# Reading a nanobody interface on a Kutzneria secreted protein

## The starting complex

The starting design is a 121-residue nanobody that sits across the strands of a secreted protein from Kutzneria. The target sequence may represent just one domain of that protein.

Target: MNAPDTREPAVIVLLPVPDERLPSGPIWTFLDGHSDGVTVVSRPADRQVVLDARALATEGTQAVLRFTPRTTRAVAAALLAAADHIEQQETR

Starting nanobody: QVQLVESGGGSVQAGGSLRLSCAASGVTSRILVMGWFRQAPGKQREFVAAIKVGNGKTYYADSVKGRFTITRDNAKNTMYLQMDSLKPEDTAVYYCNALVYLEGGNTDNYWGQGTQVTVSS

Structure prediction before any mutation:
Amino acid sequence: MNAPDTREPAVIVLLPVPDERLPSGPIWTFLDGHSDGVTVVSRPADRQVVLDARALATEGTQAVLRFTPRTTRAVAAALLAAADHIEQQETR
Amino acid sequence: QVQLVESGGGSVQAGGSLRLSCAASGVTSRILVMGWFRQAPGKQREFVAAIKVGNGKTYYADSVKGRFTITRDNAKNTMYLQMDSLKPEDTAVYYCNALVYLEGGNTDNYWGQGTQVTVSS
């Protein structure tokens, strides 16, 4: 019997087409059906991915995070793993 | 940096229709999402509908699905809300909102002044 495989299963996702392509870089906007949303911005000149979480109508809280490409990849992988964990619980 | 002006509000009998308009001006090339919200007296502002500028995808509150339709005319930078089968509970001030991308990579919201819709039974 082989040692337990410690790697998480891979998830394959199709990359979304940007909503807009500005001179500064492409933009993706996601809404959750209630006015909460996340805007993702690629900014090659600054070597940043910007994550801007804001409700469409909310005058209050906004979180703007600026990641390197490496950190962005780590965060994206964690989001996929979290979604997969929930969905696997639902099929048990 | 973006100005929004609503029009088309008014009074109508239940079962009737109204069409709201929201004209955008200023730095309109950076608008990502446009939407409608409403507020009745003494109540919190609530989401009605939104449209993504880039791909035209639409979103609706459950209370208006099938009765309201949001559209946008890119050439005129104007968003519309067609309201059919109106009910007295649709009575509110309707506000246009735009989510705008700023040069720093963050976003901000811009609001119109609101337009009154009154539905009589």

Numbering runs sequentially along each chain and follows no antibody scheme. All structures and outcomes here are computed, and none has been confirmed by experiment.

CDR3 lies along the target's strands. Its Thr107 forms backbone hydrogen bonds with target Asp52, Arg54 and Gln62, while its Tyr101 covers target Leu22, Ile27 and Val41. In CDR1, Leu32 and Val33 rest on target Ile27 and Leu31. In CDR2, Lys52 and Asn55 engage target Asp19. Framework residues Phe37 and Phe47 extend the contact toward target Ser35 and Leu56.

Each step applies mutations to the current lead, the best design so far. Mutations always refer to the binder.

## CDR3 along the strands, with its neighbouring loops

Step 1 models G104D/N109Q in CDR3, and the pair appears to enhance binding. Asp104 keeps glycine's backbone hydrogen bond to target Arg66. Asn109 only touched target Leu56, whereas the longer Gln109 also lies against target Arg54 and hydrogen-bonds to it. Elsewhere, binder Arg30 gains a salt bridge to target Glu20, so the benefit may be spread across the interface. This variant becomes the current lead.

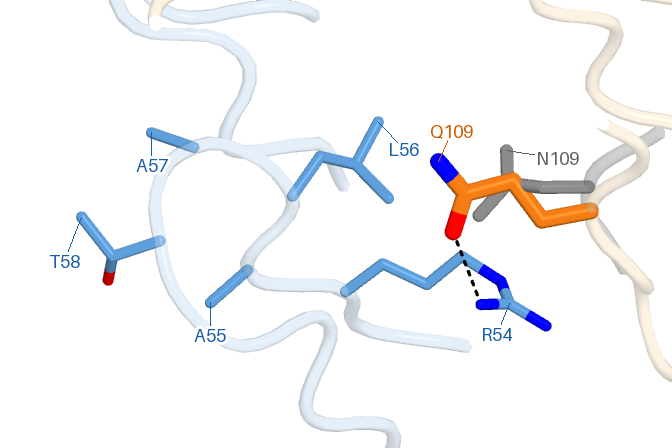
N109Q near target Arg54 and Leu56, with the old side chain in gray, the new one in orange and target residues in blue. These views use one predicted model apiece and draw its polar contacts as dashes; the text follows the consensus of the predictions, so the two can differ.

In step 2, the predicted effect of A50I/L99A on binding is a reduction. In CDR2, Ile50 reaches target Leu31, which alanine only grazed, but binder Val33 loses its hold on that same residue. In CDR3, Ala99 gives up leucine's contact with target Arg54. The added bulk seems merely to trade one contact for another, and the lead is unchanged.

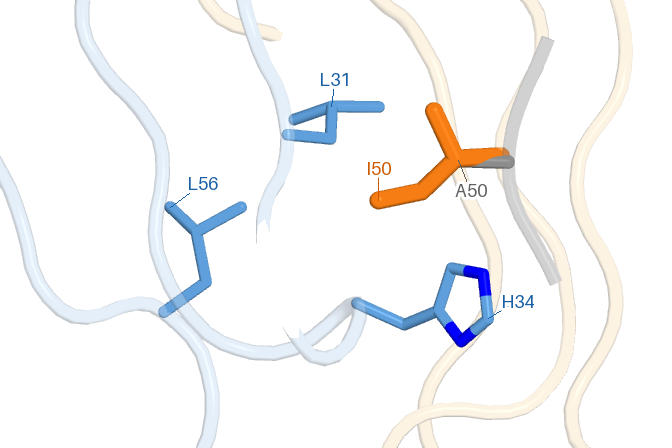
A50I beside target Leu31, His34 and Leu56.

In step 3, the Y101T/N106D variant is predicted to lose a great deal of strength against the current lead. No reliable placement emerges, so the new contacts are unknown. Threonine is probably too short to cover the hydrophobic patch under Tyr101, and Asp106 puts a charge where asparagine touched target Val64 and bonded to Arg66. Either could be responsible.

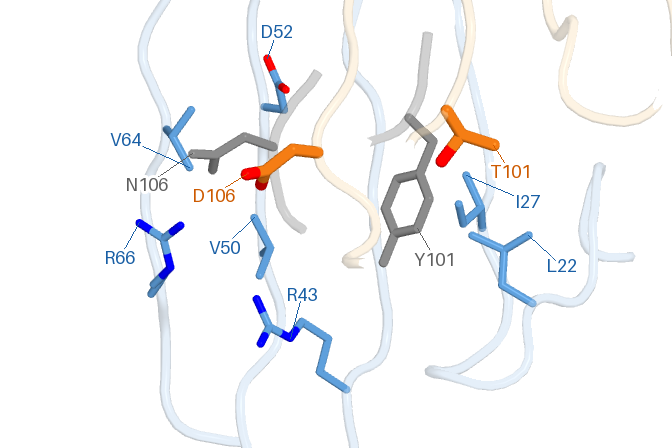
Y101T/N106D with target Leu22, Ile27, Arg43, Val64 and Arg66.

Step 4 models I31Y/T107D, which appears to impair binding severely, again leaving the pose uncertain. Ile31 in CDR1 hardly met the target, while Thr107 was closely fitted against target Thr39 and Asp52. An aspartate next to Asp52 could be repelled, though the large Tyr31 may also contribute.

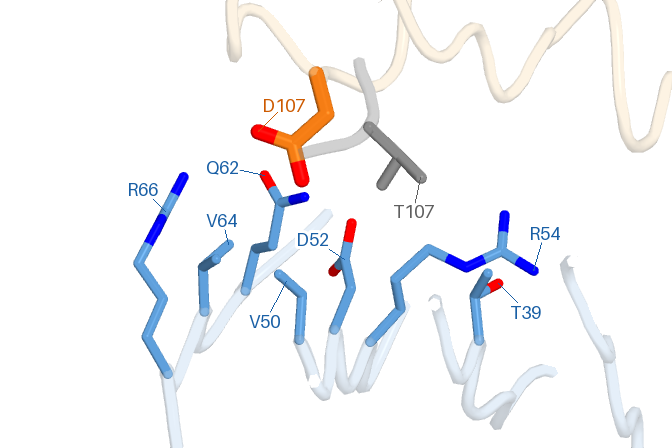
T107D among target Thr39, Asp52, Arg54 and Gln62.

In step 5, the computed effect of T107E/Q109M is a large reduction in binding, with no trustworthy pose. Glutamate brings length and negative charge to the snug site beside target Asp52. Methionine cannot reproduce the hydrogen bond from Gln109 to target Arg54, so both mutations plausibly disturb the contacts around that arginine.

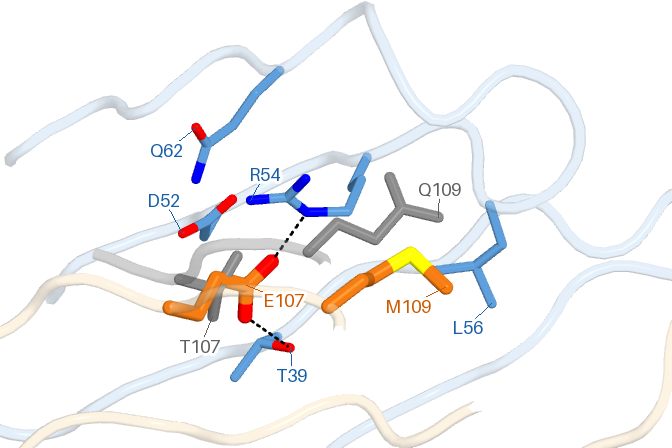
T107E/Q109M with target Asp52, Arg54, Leu56 and Gln62.

In step 6, the Y59T/G105Y variant makes a weaker predicted interaction than the current lead. Thr59 in CDR2 only skims target Leu31, on which tyrosine rested. Tyr105 in CDR3 reaches target Ser24 and Arg43, where glycine made little contact, but the salt bridge from binder Arg30 to target Glu20 disappears. The step 1 design remains the lead.

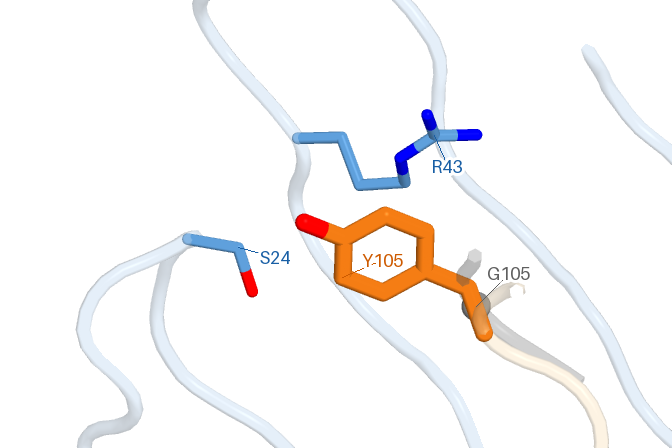
G105Y beside target Ser24 and Arg43.

Step 7 models Y101L/N106S, and binding appears to improve. Leu101 retains only target Ile27 from tyrosine's broad patch and drops the hydrogen bond to Arg43. Ser106 stays on target Val64 but releases Arg66, which now forms a salt bridge with binder Asp104. The smaller side chains may let the loop settle into that charge pairing. Both mutations are carried forward in the new lead.

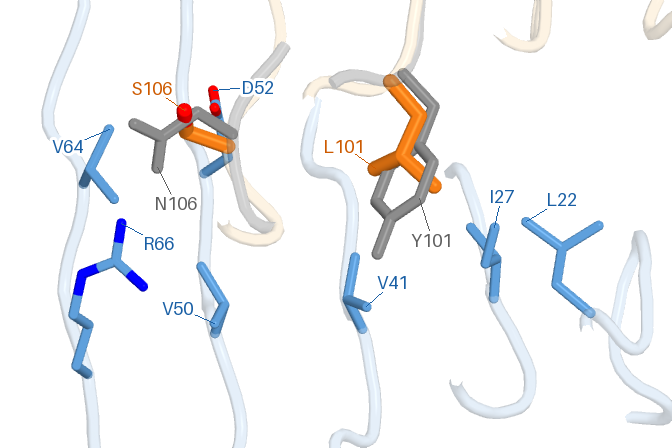
Y101L/N106S with target Leu22, Ile27, Val41, Val64 and Arg66.

In step 8, G54A/T107D has the predicted effect of reducing binding. Asp107 preserves the backbone bonds and forms a salt bridge to target Arg54, but it also sits close to the like charge of target Asp52. In CDR2, Ala54 presses on target Asp19, which glycine hardly reached, and binder Asn55 loses its hydrogen bond there. The new salt bridge apparently does not cover these costs.

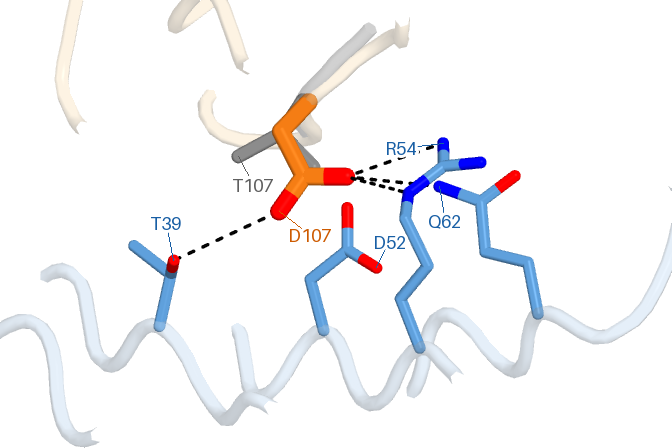
T107D with target Thr39, Asp52, Arg54 and Gln62.

## CDR1 and CDR2 around target Asp19, Glu20 and Ile27

In step 9, the modelled interaction of the L32R/S106N variant falls far below that of the current lead. Arg32 still lies on target Ile27 and pairs with target Glu20, but binder Arg30 loses its own salt bridge to that glutamate. Asn106 regains its bond to target Arg66. Since earlier leads tolerated Asn106, competition between the binder's arginines is a reasonable suspect, although the contacts hardly explain so large a drop.

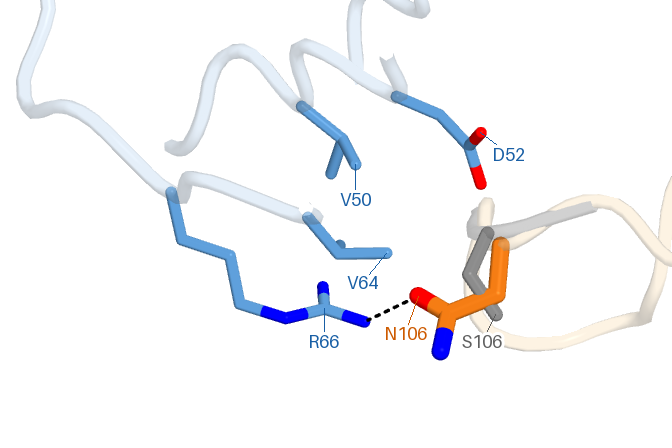
S106N near target Asp52, Val64 and Arg66.

Step 10 models K52N/E103Y, which appears to leave binding about the same. Asn52 replaces lysine's salt bridge to target Asp19 with a hydrogen bond and keeps the bond to the backbone of target Thr29. Tyr103 in CDR3 holds target Arg43 through its backbone, just as glutamate did. Binder Leu32 and Leu101 lose contact with target Ile27, yet the conserved hydrogen bonding may suffice. The step 7 design stays the lead.

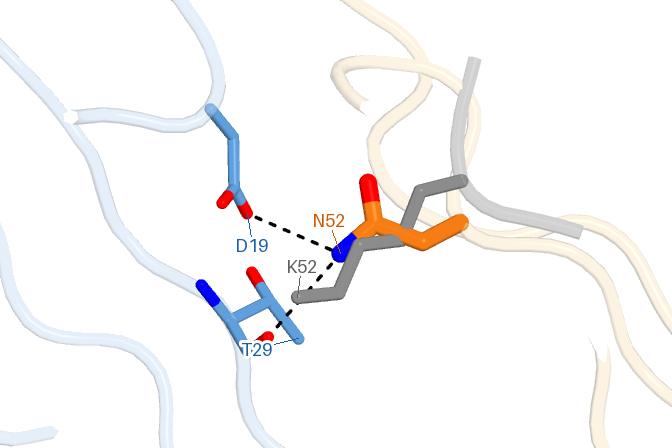
K52N with target Asp19 and Thr29.

In step 11, the predicted effect of A50I/K52Y is weaker binding. Ile50 again reaches target Leu31, and this time binder Tyr59 loses contact with it. Tyr52 keeps the bond to the target's Thr29 backbone but forfeits the salt bridge to Asp19, and binder Asn55 lets go of Asp19 too. Crowding in CDR2 and the loss of partners for that acid are likely costs.

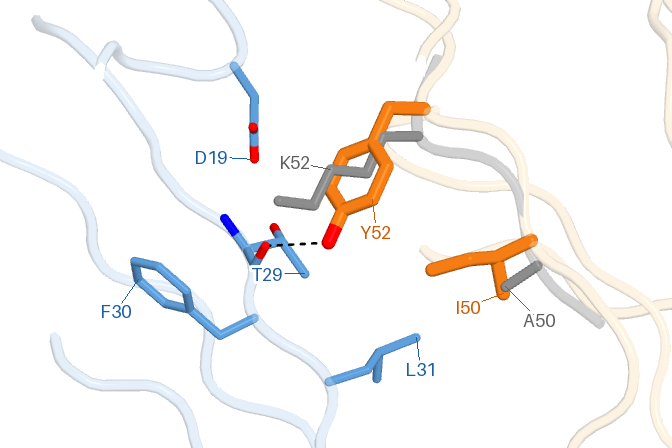
A50I/K52Y with target Asp19, Thr29 and Leu31.

In step 12, the L32N/G105Y variant is predicted to lose strength against the current lead. Asn32 exchanges hydrophobic contact with target Ile27 for a hydrogen bond to Thr29. Tyr105 bonds to target Ser24 and lies on Val41 and Arg43, but binder Glu103 loses its backbone bond to Arg43. A ring in place of this glycine may displace the surrounding loop.

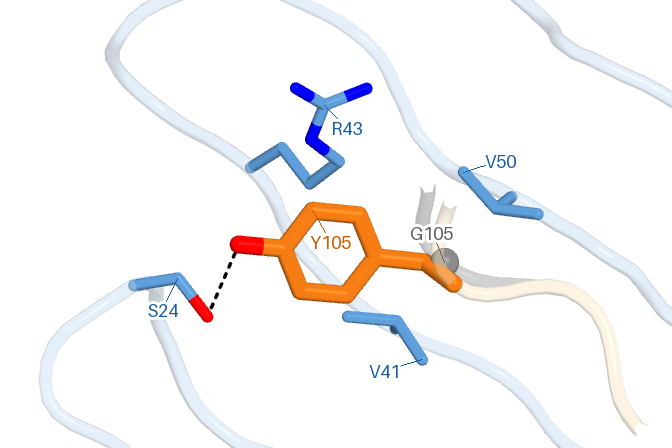
G105Y among target Ser24, Val41 and Arg43.

Step 13 models I31L/L32G, and it appears to impair binding. Neither new residue keeps a stable contact with the target. Ile31 only brushed target Glu20, so the likelier cost is removing the leucine that covered target Ile27.

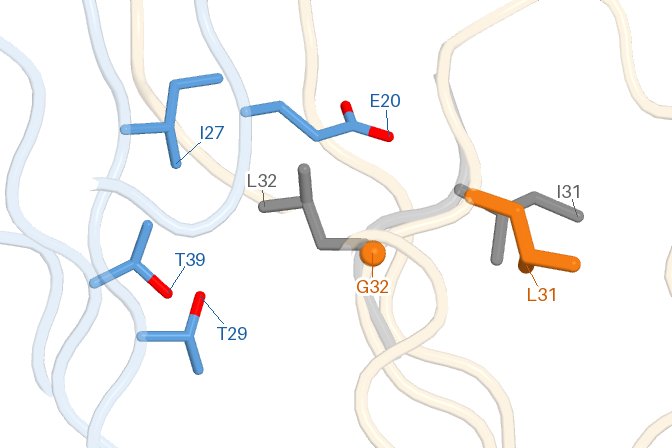
I31L/L32G near target Glu20, Ile27 and Thr29.

## The centre and edges of the contact surface

In step 14, the computed effect of L101R/D108H in CDR3 is a reduction in binding. Arg101 keeps contact with target Ile27, adds Leu22 and hydrogen-bonds to Ser24, but it brings a positive charge close to target Arg43. His108, like the aspartate before it, scarcely meets target Arg54. Repulsion, perhaps with the loss of an acid from this arginine-rich region, may outweigh the added contact.

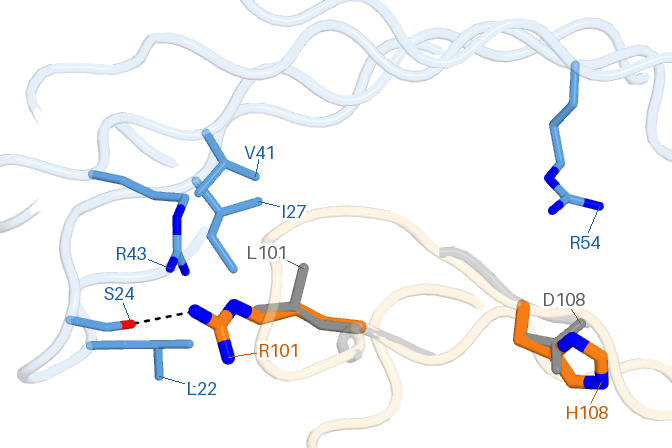
L101R/D108H with target Leu22, Ser24, Ile27, Arg43 and Arg54.

In step 15, the G54S/S106G variant makes a weaker modelled interaction than the current lead. Ser54 hydrogen-bonds to target Asp19, but binder Asn55 loses its bond there and binder Leu32 leaves target Ile27. The same losses accompanied Ala54, which suggests that this position has little room for a side chain. Gly106 also gives up most of serine's contact with target Val64.

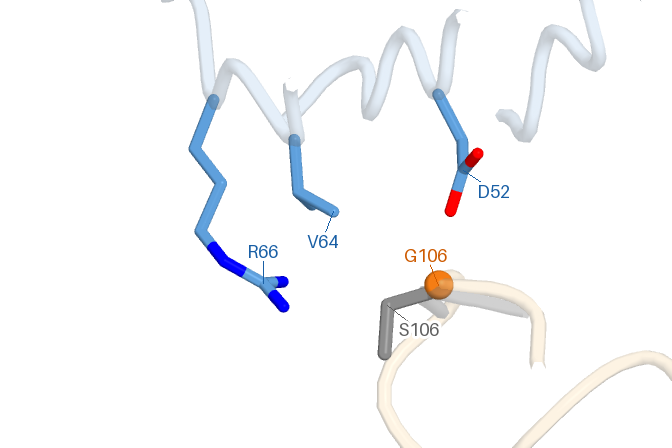
S106G near target Asp52, Val64 and Arg66.

Step 16 models R30H/Y59V, which appears to enhance binding. In CDR1, His30 stays against target Glu20 and Leu22, with a hydrogen bond replacing arginine's salt bridge. Val59 maintains contact with target Leu31, unlike the similarly shaped but more polar threonine of step 6. Binder Asn55 settles against target Asp19, while binder Leu101 eases off target Ile27. Compact side chains may fit better here, though the contacts do not clearly account for the gain. This variant becomes the current lead.

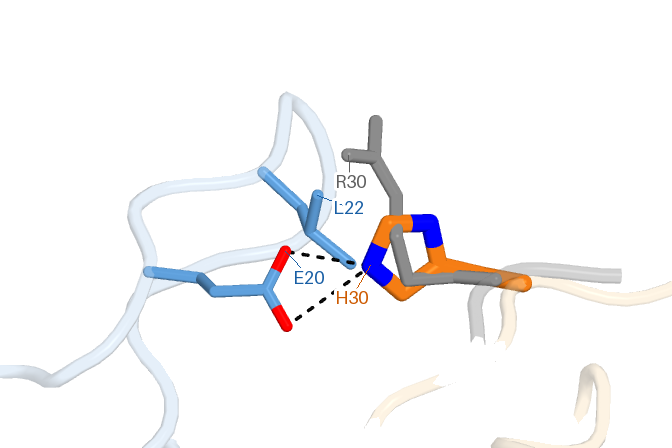
R30H beside target Glu20 and Leu22.

In step 17, the predicted effect of L99Q/T107H is a steep reduction in binding. Gln99 largely abandons leucine's contacts with target Arg54 and Leu56. His107 loses threonine's side-chain hydrogen bonds, its backbone bond to target Arg54 and its contact with Thr39. Binder Gln109 and Trp111 also come away from target Leu56, suggesting that this whole stretch loosens.

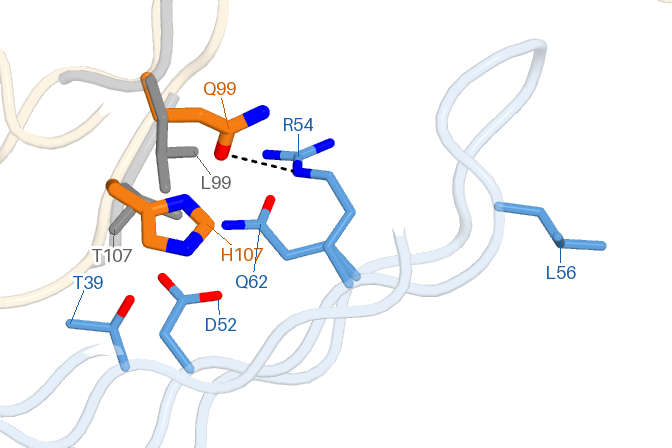
L99Q/T107H with target Thr39, Asp52, Arg54, Leu56 and Gln62.

In step 18, the K52F/L99I variant is predicted to lose strength against the current lead. Phe52 lies on target Asp19, Thr29 and Leu31 but makes none of lysine's polar bonds, although binder Lys57 picks up a salt bridge to Asp19. Ile99 keeps target Leu56 and loses Arg54, and binder Gln109 no longer bonds to that arginine. Nonpolar contact seems a poor substitute for these interactions.

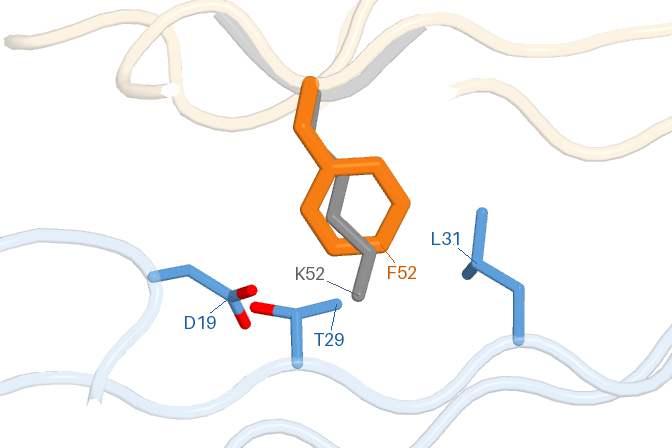
K52F with target Asp19, Thr29 and Leu31.

Step 19 models L101G/T107S, and it appears to impair binding severely. Ser107 preserves threonine's hydrogen bonds but, lacking the methyl group, no longer fits closely against target Thr39 and Asp52. Gly101 removes leucine's light contact with the hydrophobic patch and may make the loop more flexible. Binder His30 also detaches from target Glu20. Hydrogen bonds at position 107 are apparently not enough to hold this variant firmly.

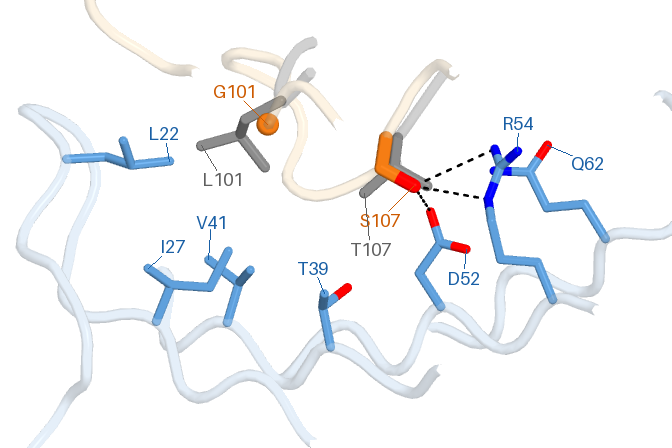
L101G/T107S with target Ile27, Thr39, Val41, Asp52 and Arg54.

## What this target wants

The best design is the one from step 16, carrying R30H/Y59V/Y101L/G104D/N106S/N109Q. Its predicted binding is far better than that of the start, and its modelled interface is moderately confident.

Final nanobody: QVQLVESGGGSVQAGGSLRLSCAASGVTSHILVMGWFRQAPGKQREFVAAIKVGNGKTVYADSVKGRFTITRDNAKNTMYLQMDSLKPEDTAVYYCNALVLLEDGSTDQYWGQGTQVTVSS

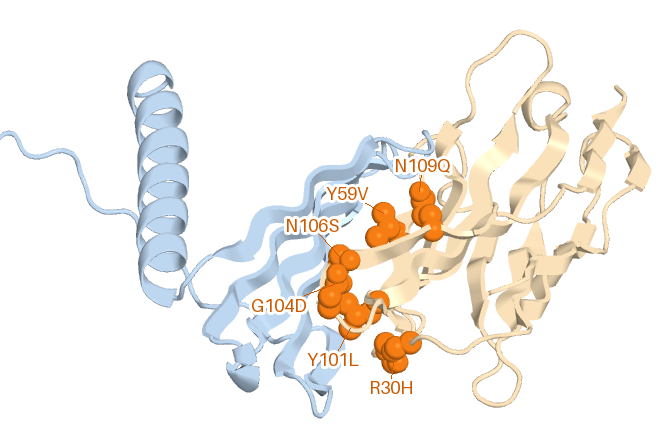
The final complex, with the target in pale blue, the binder in pale orange and side chains that differ from the start as orange spheres.

Mutations were always made in pairs, so preferences at single positions are inferences. The predictions favor a CDR3 anchored by Thr107, which combines backbone bonds, a hydroxyl and a close-fitting methyl group near target Thr39, Asp52 and Arg54. Every variant that replaces it fares worse. Around it, they favor Leu99 and Gln109 against target Arg54 and Leu56, an acid at 104 facing target Arg66, a small serine at 106 on target Val64, and leucine at 101.

In the other loops, the predictions favor hydrophobic Leu32 on target Ile27, Val33 and Val59 on target Leu31, and His30 beside target Glu20. Target Asp19 is best met by polar partners, with lysine or asparagine at 52 and asparagine at 55. Framework Phe37, Phe47 and Trp111 complete the surface.

The predictions argue against added bulk at binder positions 50, 54 and 105, aromatic rings at 52, and glycine at 32, 101 or 106. They also disfavor a negative charge beside target Asp52 or a positive one beside target Arg43, and new contacts that come at a neighbouring residue's expense.